A minibinder against an anti-sigma factor antagonist

The target is an anti-sigma factor antagonist from Phycisphaerae bacterium, possibly a single domain of the full protein.

Target sequence: MNLQDYENENGPVKRIEIDGEKATVTLSNDIDMDCSPDVRVALQVLIQRKIPVIHIDLREVPHMDSSGLATLIEALQRIKRYKGKLVLYGLQNRVKSVFEIAKLTDIFEIK

The starting design is a minibinder of 77 residues.

Starting sequence: SEELFEKLLKILKYFPKLLKIFYEAVREKNFKVLRIIAFYVEREGKKRSKKIGISEEEIHKIALQFVGVIYQYEKNQ

Backbone model:
């Protein structure tokens, strides 16, 4: 499976990097219903490989709606089934607020 | 919470078919469908925010809170 098939320089999944037991998915754009399916498919590829640690880089994501949040929840649940770890980092204030409003800040590892 | 459920119903009453699907999904514990409903509440509710009497920002918050509650129910199953 070629990871470049899931990448788009214009987003929402800009880059997928696997380095040993760690993968990093770099996202961009608003993560909404239009973009969430592409994010879900990219994460599913990593989840199917049971990558032990998956980092999601949100530094270029200015906004997220309930579809985007649901996508990350689904990923977290699937990753936990194989005892993997999901780490979110680079959250802008508006995206951080999404997790706070949903009362999920303590459920996700956020750096 | 009871407050969140009341706010959610205030929006859903403007979408009768979605309200029916909501009750069926709750009864069947169909968490995937419930998350889809949260998105439609956000997107379609915002389009009618003036008629509903709830601001777009508050509708956004209601949908996010609903997704959070869905997670908590699913986790406890």

The target's site includes a helix running through S66, S67, L69, A70, I73 and Q77, helical residues V98, I101 and A102, and loop residues such as M33 and D65. The binder meets it with its third helix (R35, F39, E42) and its fourth (K61, L64, Q65, V67, Y71, E74).

Every structure here, like every gain, loss or tie, is a computational estimate rather than a measurement. Each round makes substitutions in the binder and is compared with the working design, the best so far, which changes only when a variant surpasses it.

1. K32R/E74P is inferior by the score. Position 32, in helix 3, has no steady target contact as either residue. Proline at 74 gives up the glutamate's hydrogen bond to target Q77. It also lacks the backbone NH that a helix relies on, so it may disturb the end of helix 4.

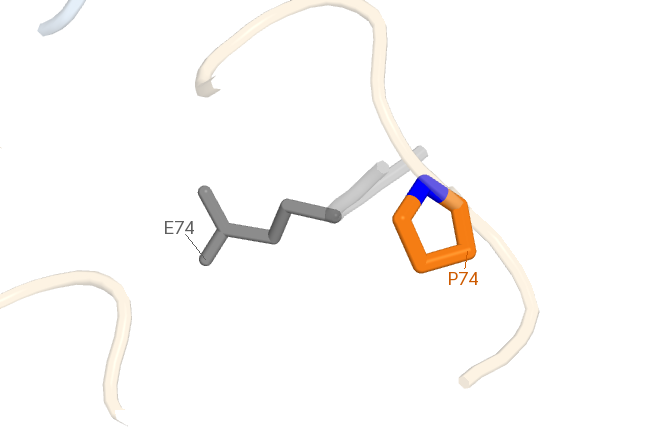
E74P, with the old binder laid onto the new pose and no target residue near enough to draw; close-ups show old side chains in gray, new ones in orange and target residues in blue. Each close-up shows one of several predicted models, with close polar atoms joined by dashes; the text counts only contacts that most of the models share.

2. A63L/Q65G is expected to hurt. Position 63 only grazes target S66, whether alanine or leucine. Q65 rests against target I101, and glycine all but loses that contact. Glycine also favors helices poorly, a plausible second cost within helix 4.

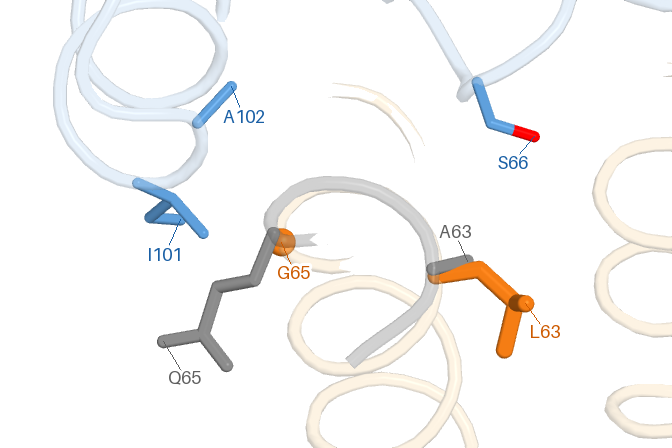
Q65G and A63L with target S66, I101 and A102.

3. With K61L/E74N, the design is far inferior by the score. Leucine lies against target I101, as the lysine does, while the shorter asparagine scarcely reaches target Q77 and makes no hydrogen bond. These modest changes do not explain so large a drop.

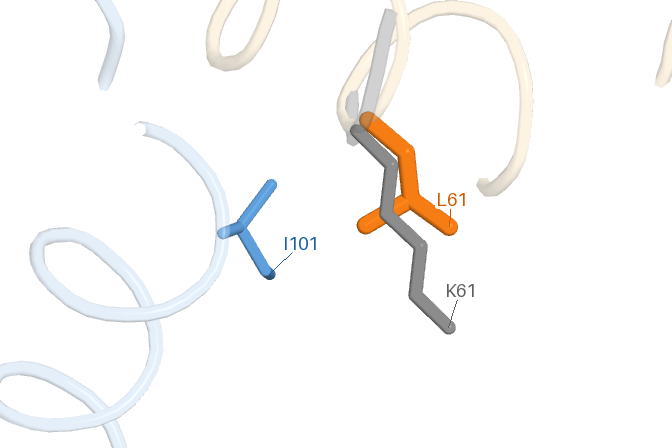
K61L beside target I101.

4. K61Y/L64V is inferior to the working design. Tyrosine keeps the contact with target I101. Valine at 64 still meets target V98 and I101 but trades S66 for A102, and binder Q65 loses its hold on I101. Shorter and branched near the backbone, valine may fit this nonpolar patch less well than leucine, though the tyrosine could also be responsible.

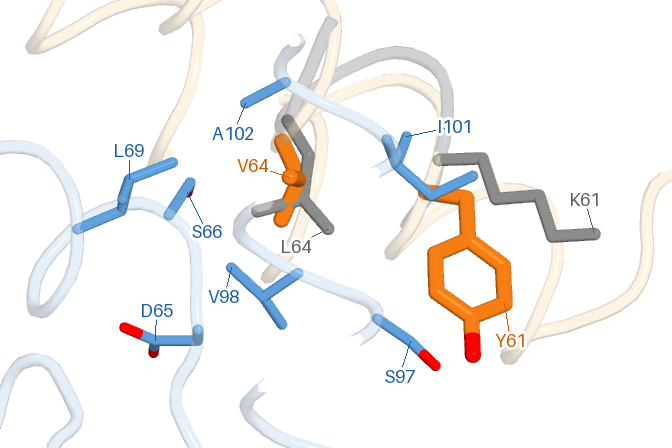
L64V and K61Y among target D65, S66, L69, S97, V98, I101 and A102.

5. K61F/A63Y is expected to hurt badly. The variant cannot be placed on the target with confidence, so its contacts are unknown. Before the change, K61 lies on target I101 and A63 just brushes target S66. Two aromatic rings may crowd this stretch of helix 4, especially where only a methyl group stood.

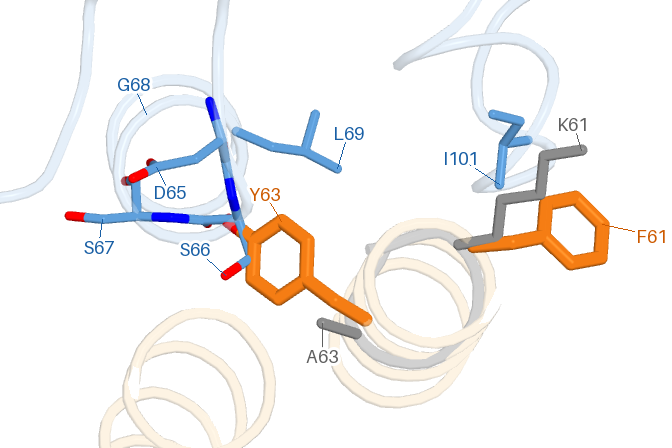
K61F and A63Y laid onto the earlier design's pose, with target D65, S66, S67, G68, L69 and I101.

6. K61L/Y71R comes out far inferior, again without a reliable pose. Y71 normally covers target I73, Q77, L104 and I107, a mostly nonpolar surface. A flexible, charged arginine is probably a poor replacement for the ring there, but K61L also features in round 3 and may share the cost.

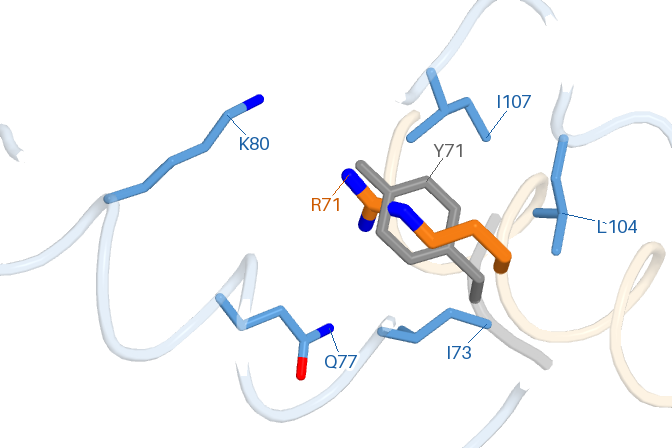
Y71R with target I73, Q77, K80, L104 and I107.

7. F39I/E74L leaves the score about level and is not adopted. Isoleucine sits against target M33 and S67 just as phenylalanine does, suggesting that another sizable nonpolar group can serve. Leucine at 74 loses the hydrogen bond to target Q77. That bond thus appears dispensable, and its loss alone is unlikely to explain rounds 1 and 3.

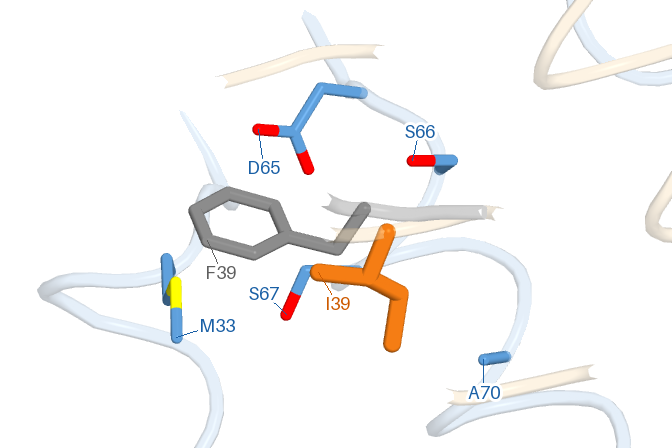
F39I with target M33, D65, S66, S67 and A70.

8. E42D/K61G is expected to hurt considerably. Aspartate preserves the glutamate's hydrogen bonds to the side chain and backbone of target S66 and remains near the like-charged target D65, but its packing shifts from D65 to S66. Glycine at 61 nearly abandons target I101 and may loosen the helix. A new salt bridge from binder R43 to target D34 does not rescue the variant.

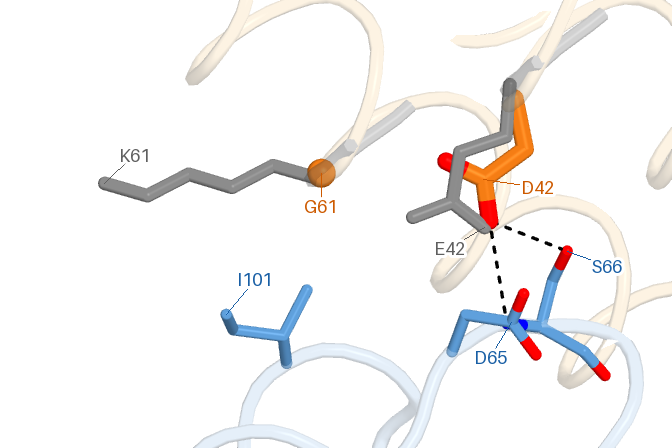
E42D and K61G with target D65, S66 and I101.

9. F66M/Y71F is superior by the score and becomes the working design. Binder position 66 has no steady target contact before or after. F71 covers the same target residues as the tyrosine, and shedding the hydroxyl may suit their largely nonpolar character. Binder F39 also spreads onto target S66 and A70, Y40 reaches target M33, and R35 leaves target A70. Neither substitution is tested alone, so the credit cannot be divided.

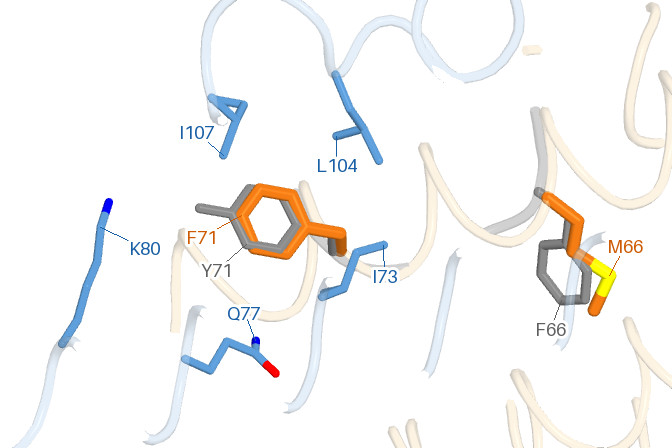
Y71F and F66M with target I73, Q77, K80, L104 and I107.

10. By the score, R43Q/L64M is far inferior. In the new working design, R43 lies against target M33, and L64 meets target S66, L69, V98 and I101. Glutamine loses M33 and only skims target D65, while methionine exchanges L69 for D65. Both changes give up a nonpolar partner, which may account for the decline.

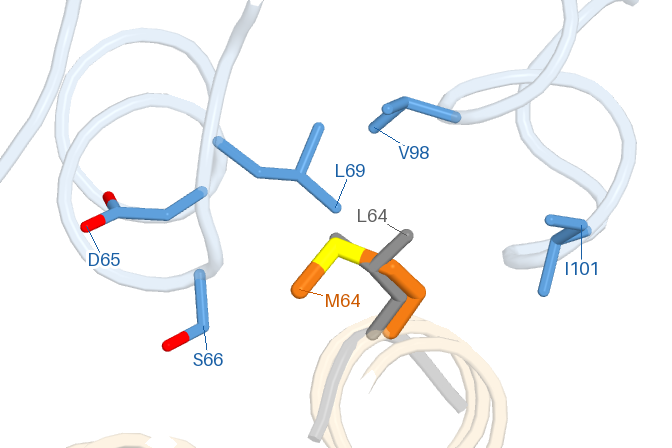
L64M with target D65, S66, L69, V98 and I101.

11. Y14H/Y73A is expected to make little difference and is set aside. Neither position, one in helix 1 and one in helix 4, touches the target steadily before or after. Binder Y40 and L64 lose contact with target M33 and L69, respectively, at no evident cost.

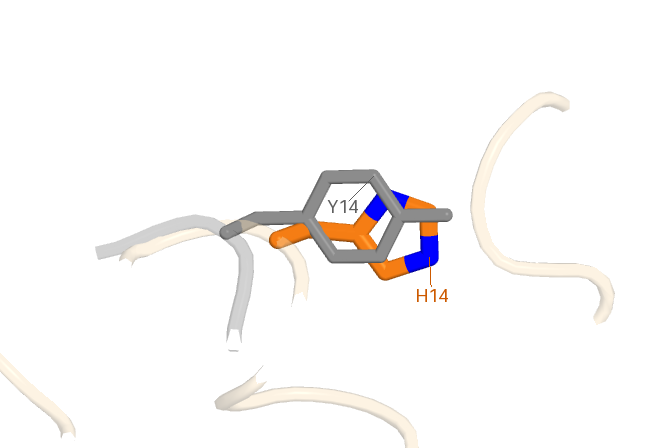
Y14H, with no target residue near enough to draw.

12. Y40M/F71L is expected to hurt greatly. Methionine at 40 loses the tyrosine's contact with target M33, and leucine at 71 retains only target I73, giving up Q77, L104 and I107. Since round 11 tolerates losing the Y40 contact, suspicion falls more on the leucine, which lacks the breadth of a ring.

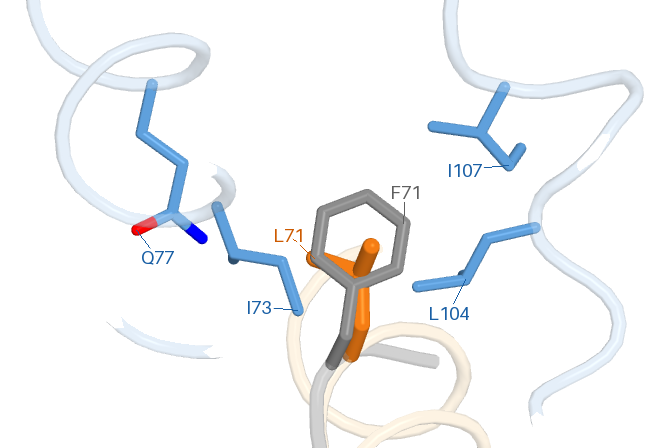
F71L with target I73, Q77, L104 and I107.

13. E42L/H60F proves far inferior by the score. No dependable pose emerges. Leucine cannot form the side-chain hydrogen bonds that E42 makes with target S66, so a polar anchor is presumably lost. H60 only brushes target H63, M64, D65 and V98, and phenylalanine may also be ill suited to that partly polar edge.

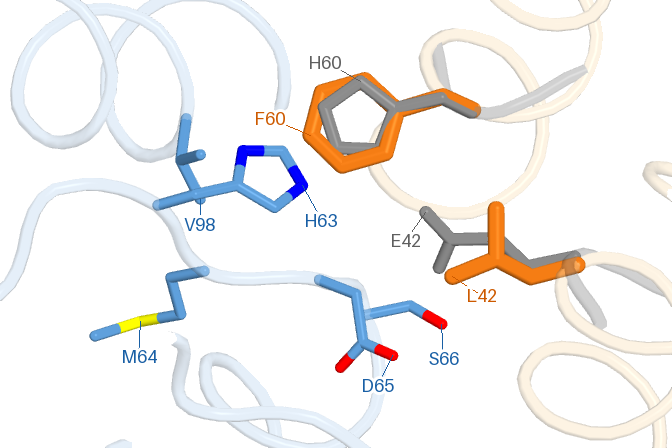
H60F and E42L laid onto the earlier design's pose, with target H63, M64, D65, S66 and V98.

14. For K61N/F71L, the score is far inferior. Asparagine still meets target I101, but leucine again contacts only target I73, and binder F39 withdraws from target S66 and A70. Binder K75 gains target I107 while approaching the like-charged target K80. A second large drop with F71L strengthens the inference that position 71 needs its ring.

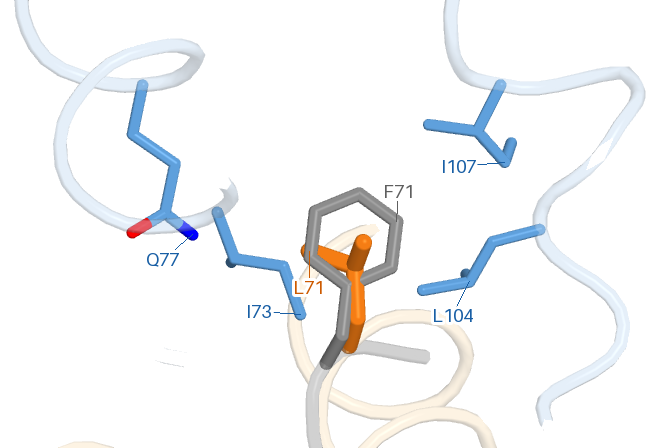
F71L near target I73, Q77, L104 and I107.

15. F39H/E42D is expected to hurt substantially. Histidine keeps target M33 and S67 but loses S66 and A70. Isoleucine is tolerated with those same partners in round 7, so histidine's polarity may matter more than its reach. Aspartate again holds the hydrogen bonds to target S66 in a much poorer variant, hinting that glutamate's extra length is useful.

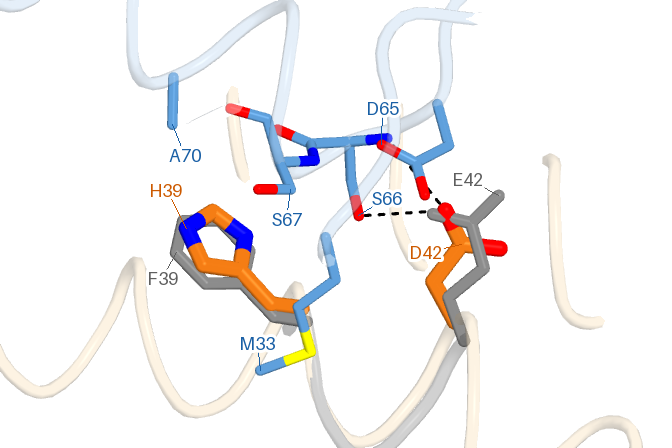
F39H and E42D with target M33, D65, S66, S67 and A70.

16. Q65I/K75V is roughly neutral by the score, and the working design stands. Isoleucine takes over the glutamine's packing against target I101, while position 75 trades a glancing contact with target I107 for one with target Q77. Read alongside round 2, this suggests that position 65 benefits from a side chain that reaches I101, polar or not.

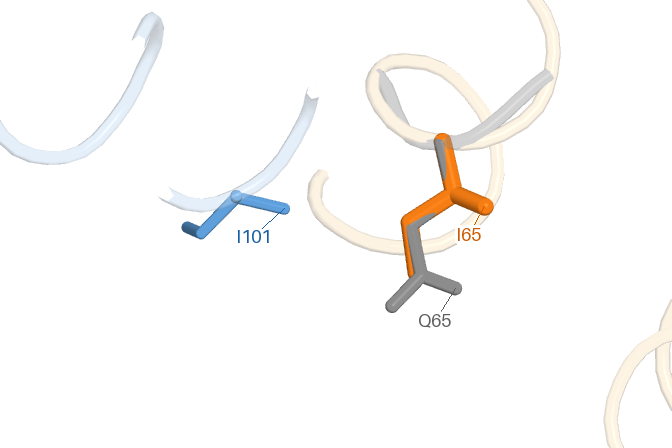
Q65I beside target I101.

17. V26M/G68A is expected to help, and both substitutions are kept. Position 26, in helix 2, stays clear of steady target contact. G68 only skirts target A102 and L104, whereas alanine's methyl group settles against A102 and probably steadies helix 4. Binder F71 gains target A70 and releases L104 and I107, and V67 leaves target L69. Alanine offers the more direct explanation, though V26M could contribute through the binder's fold.

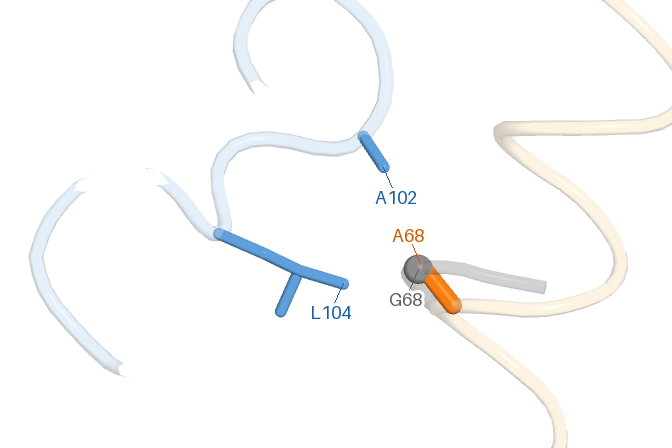
G68A with target A102 and L104.

The best design overall is that of round 17, carrying V26M/F66M/G68A/Y71F. It is far superior to the start by the score, and its interface is predicted with confidence.

Final sequence: SEELFEKLLKILKYFPKLLKIFYEAMREKNFKVLRIIAFYVEREGKKRSKKIGISEEEIHKIALQMVAVIFQYEKNQ

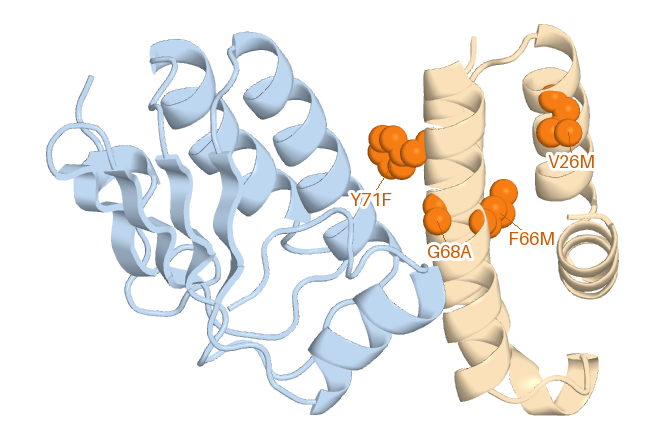
The whole final complex, with the target in pale blue, the binder in pale orange and side chains that differ from the start as orange spheres.

The predictions favor a mostly nonpolar binding face with one polar anchor, although paired substitutions make each preference an inference. On binder helix 3, position 39 wants a sizable nonpolar side chain against target M33 and S67, flanked by Y40 and R43 on M33. Position 42 does best as glutamate, hydrogen-bonded to target S66 despite the nearby charge of target D65.

On binder helix 4, the predictions favor leucine at 64 against target L69, V98 and I101, valine at 67 over target S66 and A70, and a small alanine at 68 against target A102. Position 71 wants an aromatic ring on target I73 and Q77, with phenylalanine in the best designs. Position 65 accepts glutamine or isoleucine against target I101. Lysine is the safest choice at 61, since every variant replacing it fares worse, even when contact with I101 survives.

The computed results argue against glycine or proline along the contacting helix, bulky residues at 63, a shorter or nonpolar side chain at 42, histidine at 39, and leucine or arginine in place of the ring at 71.